# Changing a minibinder against a bacterial PadR family regulator

The target is a bacterial transcriptional regulator of the PadR family.

Target sequence: MDARVLCLGVLTLGDASGYEIRKQFEEGPFAYFHEVSLGSIYPALAKLTGEGLVTFTEHAQDGKPDKKVYTLTEDGRAHFVKALDKDPASDKFRSEALYQMFFADFLSEERRLQVYNSYLGLHRAYVAEMEAETCGANLDGAPPGRRFVHGLGLVIYKAVIDYMENNRDLISIPAETER

The starting minibinder has 75 residues: GDDDDDDDDDDSEYGREKRRGRRIYRIALLLLIEAIRAGDPSNADKIASLKSLLQSLERRFGFPPYEYYLERALQ

Folding the sequences together gives this model.
């Protein structure tokens, strides 16, 4: 999905600075579902501004450069809605950890456990972050679509943890020796 | 701290992954501290997985060893 459309999406949630928009891609549900270069956000905002799809106001800050706060225009909202009126591309799932575990027979026992434990830890961290968002992000007031996607993501990550915990032996048991 | 270099402008795949990794590092460290403080033997696998994740992030991105922060937090 185009970085410009993703920025418009964040601005439908309210006016935001470039920093706040970047934070949505680092900390929110957007971080789990979208690959966005953080360095592409500011060029995207500049292009959206030049196209009249967003505007901004500058706010003085003590001891800092002026803060730009972006606002979605009527044209920007219409552009966003039109961008959503397309069949979604197929999901792309890429996991080097899963690839390495698929070929675990070629790895040392130490390496297999490193890959396994790091991937498990990563999913525990994801779940913790999403559960904190539920408590701290006031998700009860969020639109139903946002609650649906958040809940679905949480279910998926918890299922990964559950499977891994119940099937550790598939990775930890040595392959038949090649020696 | 000093390990928060100005890499916000790095638009490469590495730069994006490092910023995401730093966020995950902080979360994993907090979870590790919490699990150790709980003192529950059933957390052994969780502790191992979080340590492994932290070590992987240190190797990939050059973050400081998590033990420096863990020792401070547990005192």
């Amino acid at each position: 999905m185009d970085a410009r459309v993703l920025c418009l999406g964040v601005l439908t949630l309210g006016d935001a600075s470039g920093y706040e928009i970047r934070k949505q891609f680092e900390e929110g549900p957007f971080a789990y579902f979208h690959e966005v270069s953080l360095g592409s956000i500011y060029p995207a905002l500049a292009k959206l501004t030049g196209e009249g799809l967003v505007t901004f106001t500058e706010h003085a800050q003590d001891g800092k450069p002026d803060k730009k706060v972006y606002t979605l225009t009527e044209d920007g909202r219409a552009h966003f809605v039109k961008a959503l009126d397309k069949d979604p591309a197929s999901d792309k799932f890429r996991s080097e950890a899963l690839y390495q575990m698929f070929f675990a027979d070629f790895l040392s026992e130490e390496r297999r456990l490193q890959v396994y434990n790091s991937y498990l830890g990563l999913h525990r961290a994801y779940v913790a972050e999403m559960e904190a968002e539920t408590c701290g992000a006031n998700l009860d007031g969020a639109p139903p679509g946002r609650r649906f996607v958040h809940g679905l993501g949480l279910v998926i990550y918890k299922a990964v943890i559950d499977y891994m915990e119940n099937n550790r032996d598939l990775i930890s048991i040595p392959a038949e020796t090649e020696r | 701290g000093d390990d928060d270099d100005d890499d916000d402008d790095d638009d490469s795949e590495y730069g994006r992954e490092k910023r995401r990794g730093r966020r995950i590092y902080r979360i994993a460290l907090l979870l590790l501290i919490e699990a150790i403080r709980a003192g529950d033997p059933s957390n052994a696998d969780k502790i191992a997985s979080l340590k492994s994740l932290l070590q992987s992030l240190e190797r990939r991105f050059g973050f400081p060893p998590y033990e420096y922060y863990l020792e401070r937090a547990l005192q």

The site has two regions. One includes the target's acidic E26 and E27 and the stretch around G39. The other is a helical face running from Q114 to E129, where small G121, A125 and A128 lie among larger side chains. The binder meets them with an N-terminal loop and two helices.

All structures and binding outcomes here come from computer prediction, not laboratory measurement. Each design is compared with the baseline, the best design up to that point.

## D11L

By the model's reckoning, the D11L variant is a stronger binder than the starting design. In the binder's loop, D11 touches target G39 and hydrogen-bonds to its backbone. Leucine gives up that bond but rests against target R22, L38 and G39, suggesting that this patch suits a nonpolar side chain. Binder R16 also gains hydrogen bonds to the backbone of target F25 and V36. D11L enters the baseline.

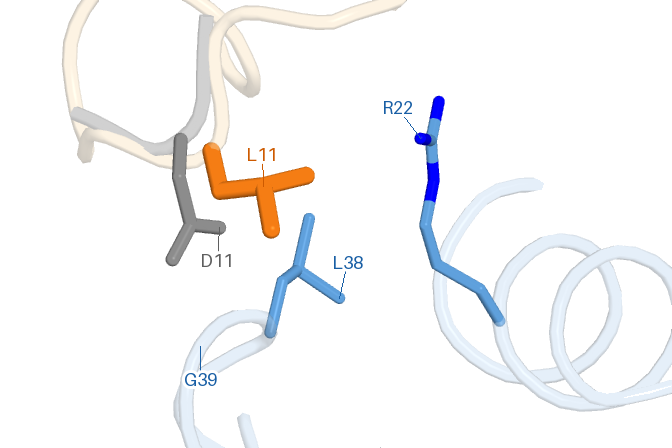
D11L beside target R22, L38 and G39, with the old binder laid onto the new pose (old side chain gray, new orange, target residues blue). Only one of the repeated predictions is pictured each time, with dashes for its possible hydrogen bonds; the text counts only contacts that most of the models share.

## I27L + R59Q

Given I27L + R59Q, predicted binding drops. On helix 1, leucine touches target A125 and E129 as isoleucine does. On helix 2, glutamine removes a like-charge pairing with target R111 but finds no stable partner. Binder S52 loses its hydrogen bonding to target S118, though neither change can be blamed separately. The baseline stands.

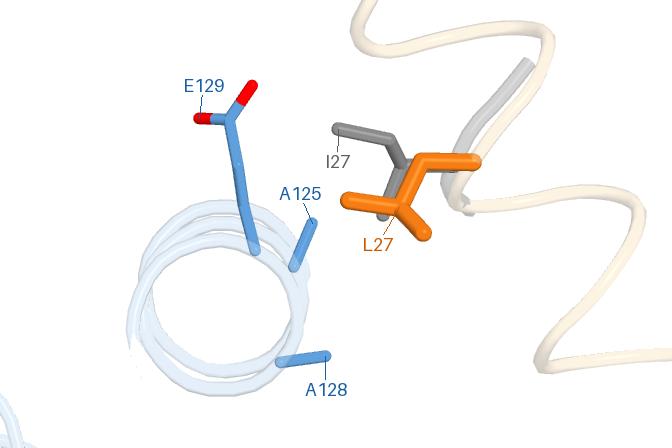
I27L beside target A125, A128 and E129.

## S52A + L53A

The binder is changed by S52A + L53A, and the prediction is enhanced binding. On helix 2, A52 gives up serine's hydrogen bonds to target Q114 and S118 and sits against N117 and S118. A53 keeps leucine's contacts with target G121 and L122, while binder L57 takes over from I24 in touching L122. Shorter side chains may let the helices settle together, but their separate contributions are unknown. Both changes carry forward.

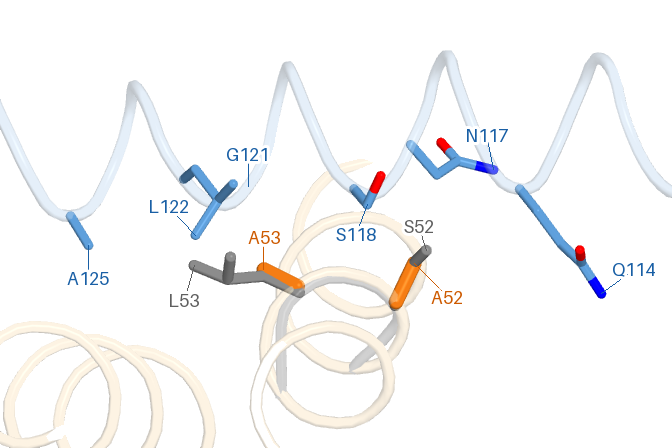
S52A + L53A with target Q114, N117, S118, G121, L122 and A125.

## R23K

For R23K, the computed verdict is unfavorable. Arginine on helix 1 lies against target E27 and forms a salt bridge with E129. Lysine forms salt bridges with both, so the contacts do not explain the decline. Arginine's longer reach and broader charged group may matter. The baseline keeps R23.

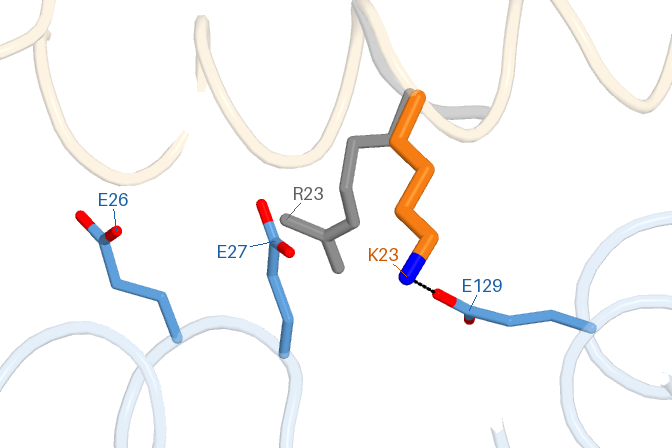
R23K among target E26, E27 and E129.

## A28W

The A28W variant shows greatly reduced binding in the model. Alanine on helix 1 only grazes target A125, and with tryptophan the binder cannot be placed reliably. A likely reading is that the large indole ring has no room here. The change is dropped.

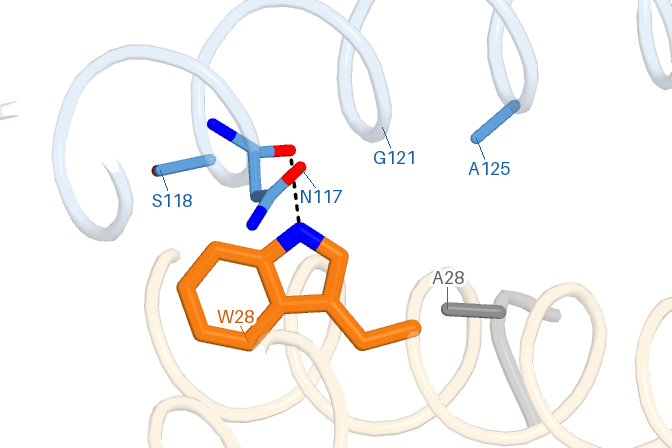
A28W with target N117, S118, G121 and A125.

## L30R + S56Y

Here is what L30R + S56Y does: it raises predicted affinity. Position 30 on helix 1 has no lasting target contact before or after. On helix 2, serine merely brushes target S118, whereas tyrosine lies against S118 and L122. The ring's broader surface is a plausible cause, although it is not tested alone. Both changes join the baseline.

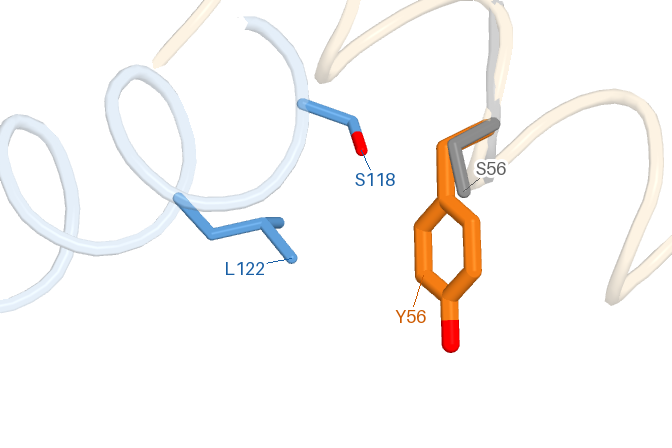
S56Y beside target S118 and L122.

## I27F

By the model's reckoning, the I27F variant binds about as well as the baseline. Phenylalanine keeps isoleucine's contacts with target A125 and E129 and extends to A128 and A132. The surface apparently accommodates a ring without rewarding it, so wider contact need not mean a better design. I27 stays.

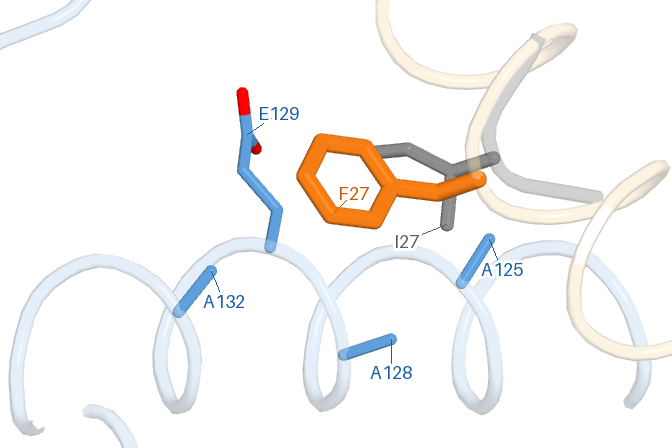
I27F with target A125, A128, E129 and A132.

## I24D + K46E

With I24D + K46E, modelled binding falls. On helix 1, I24 rests against target Y126; aspartate instead touches L122 and brings a negative charge near E129. On helix 2, position 46 contacts target R124 with either side chain. Lost nonpolar packing and charge repulsion at position 24 are plausible causes, though the pairing leaves this open. Neither change is kept.

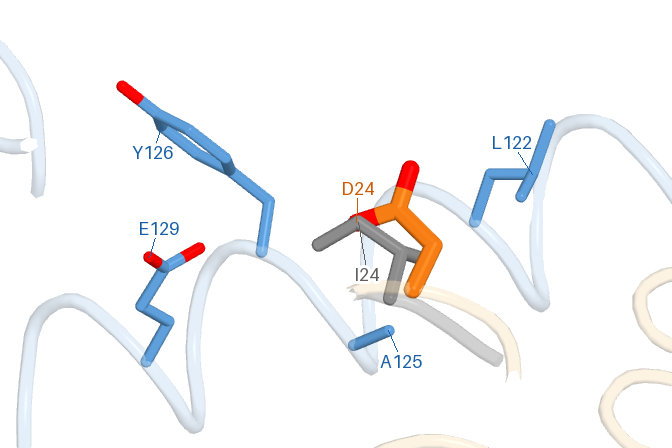
I24D with target L122, A125, Y126 and E129.

## D8R + L31Q

The binder receives D8R + L31Q, and impaired binding is predicted. Loop residue D8 hydrogen-bonds to target Y19 and forms salt bridges with R22 and K23. Arginine, which shares that patch's positive charge, retains only a backbone hydrogen bond to R22. On helix 1, Q31 trades leucine's packing against target A128 for hydrogen bonds to the backbone of R124 and A125. Either change could be costly, and the baseline stands.

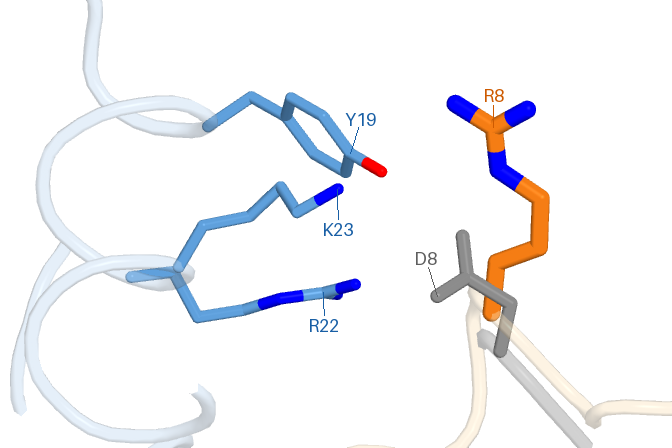
D8R beside target Y19, R22 and K23.

## I27V + A52H

For I27V + A52H, the predicted verdict is neutral. The shorter valine keeps contact with target A125 but loses E129. Histidine retains alanine's contacts with target N117 and S118 and adds Q114. Position 52 apparently need not be tiny, although opposing effects could be cancelling. Neither change carries forward.

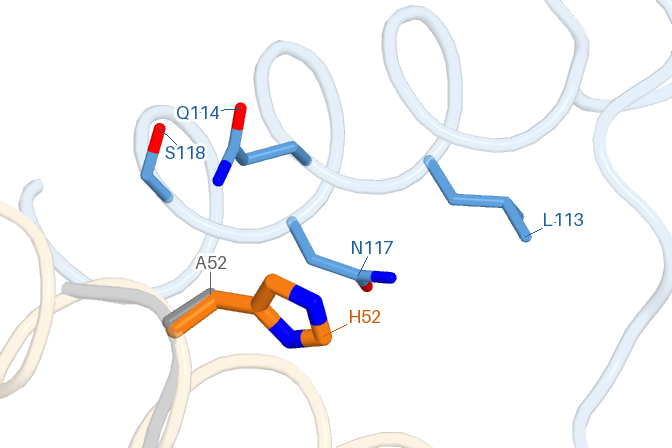
A52H with target L113, Q114, N117 and S118.

## A48Y

The A48Y variant shows essentially unchanged binding in the model. Alanine on helix 2 hardly reaches target N117, while tyrosine lies against N117 and E176. These polar neighbors may offer a ring little hydrophobic burial. The baseline keeps A48.

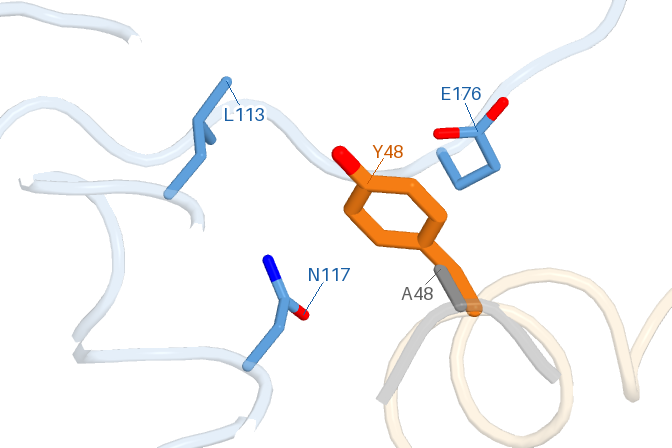
A48Y beside target L113, N117 and E176.

## R16N + I27M

R16N + I27M lowers predicted affinity. On helix 1, asparagine still touches target L38 but lacks arginine's hydrogen bonds to the F25 and V36 backbone. Binder D8 also loses its hydrogen bond to target Y19 and its salt bridge with K23. Methionine keeps isoleucine's contacts and adds target A128. The lost polar contacts point toward R16N without proving it responsible. Both changes are dropped.

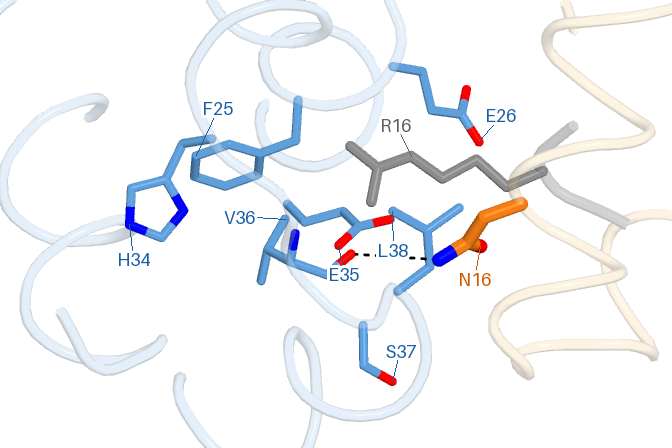
R16N with target F25, E26 and H34 through L38.

## L11R + R23Q

By the model's reckoning, the L11R + R23Q variant is a weaker binder than the baseline. R11 loses leucine's hold on target R22, L38 and G39. Q23 only skims target E27 and E129, without the E129 salt bridge or the hydrogen bond to the E26 backbone. Binder D8 also loses bonds to target Y19 and R22. Both changes may contribute, and neither is kept.

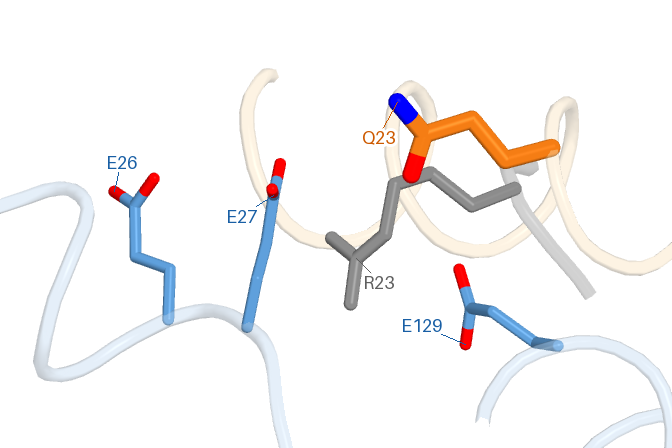
R23Q among target E26, E27 and E129.

## R16Q

Given R16Q, computed binding stays about level. Glutamine loses the hydrogen bond to target F25 but keeps the V36 backbone bond and the L38 contact. Positive charge therefore seems dispensable here. Glutamine is one methylene longer than asparagine, which may let it reach V36. R16 remains in the baseline.

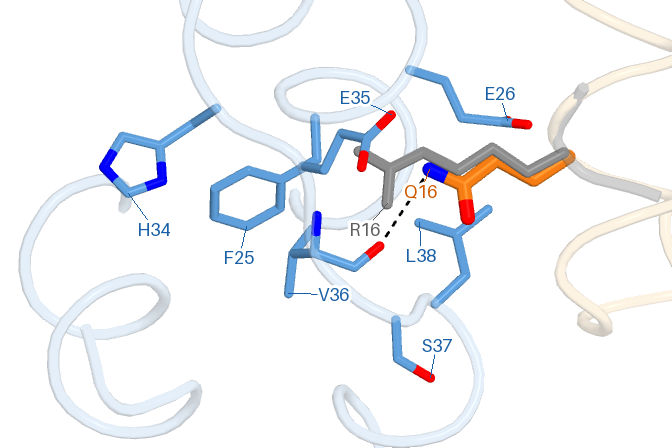
R16Q with target F25, E26 and H34 through L38.

## L50F + L57V

Helix 2 is changed by L50F + L57V, and weaker binding is expected to follow. Phenylalanine touches target R124 as leucine does, while the shorter V57 nearly loses target L122. Binder L31 and S49 also lose contact with target A128 and N117, respectively. Added bulk, lost reach or both may disturb the fit. The baseline stands.

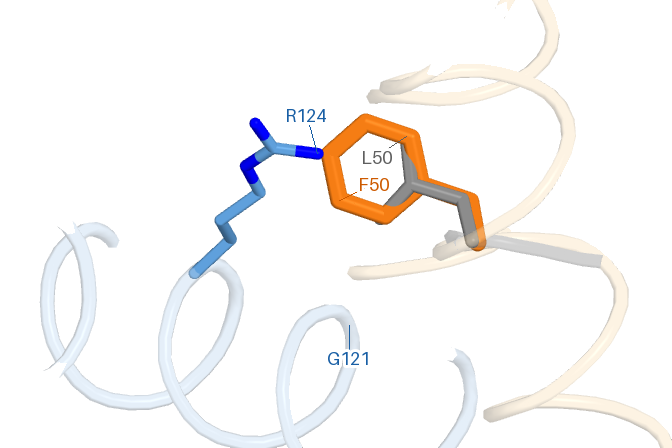
L50F beside target G121 and R124.

## R16P

For R16P, the modelled verdict is unfavorable. Proline still touches target L38 but cannot donate arginine's hydrogen bonds to F25 and V36. It may also distort helix 1, which would fit binder D8 losing its bonds to target Y19 and R22. The change is dropped.

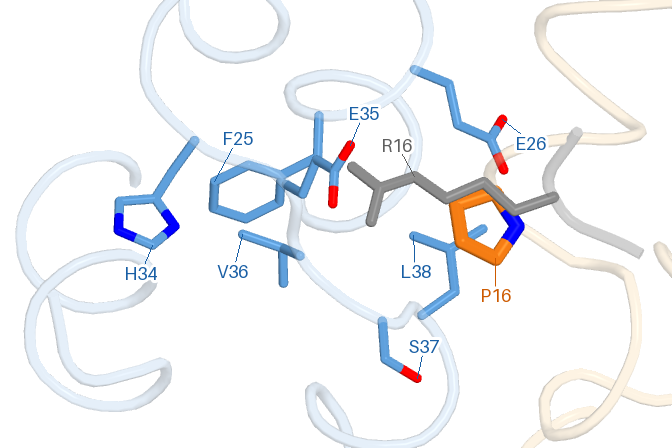
R16P with target F25, E26 and H34 through L38.

## The resulting design

The best design carries D11L + L30R + S52A + L53A + S56Y. It is predicted to bind far better than the start, and its interface is modelled with confidence.

Final sequence: GDDDDDDDDDLSEYGREKRRGRRIYRIALRLLIEAIRAGDPSNADKIASLKAALQYLERRFGFPPYEYYLERALQ

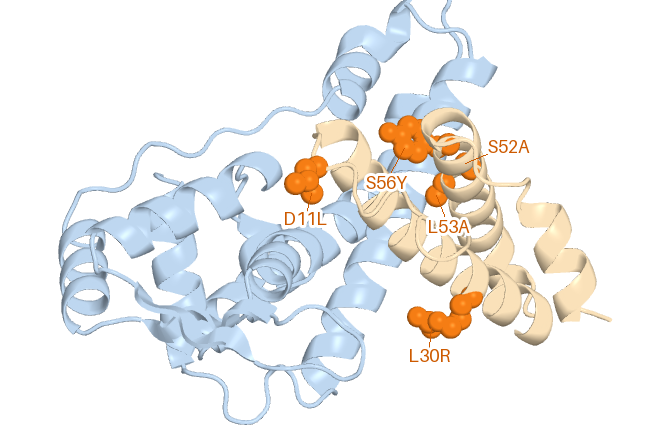
The whole final complex, with the target pale blue, the binder pale orange and side chains that differ from the start as orange spheres.

## What this target wants from a binder

Against the target's N-terminal region, the predictions favor an acidic binder residue 8 beside target R22 and K23, and leucine at 11 against target L38 and G39. Binder position 16 appears to need a hydrogen-bond donor that reaches the target's V36 backbone, either arginine or glutamine. At binder position 23, facing target E27 and E129, arginine is preferred even to lysine.

Along the helical face, the predictions favor nonpolar binder residues at 24, 31, 50 and 57, and alanines at 52 and 53 together with tyrosine at 56. Much of this evidence comes from paired changes, so individual preferences remain tentative. Binder positions 27 and 48 accept aromatic rings without predicted gain.

The clearest thing to avoid is tryptophan-sized bulk at binder position 28. The predictions also disfavor proline at 16, and designs that place a negative charge at 24 or a positive one at 8 or 11, where the target already presents the same charge.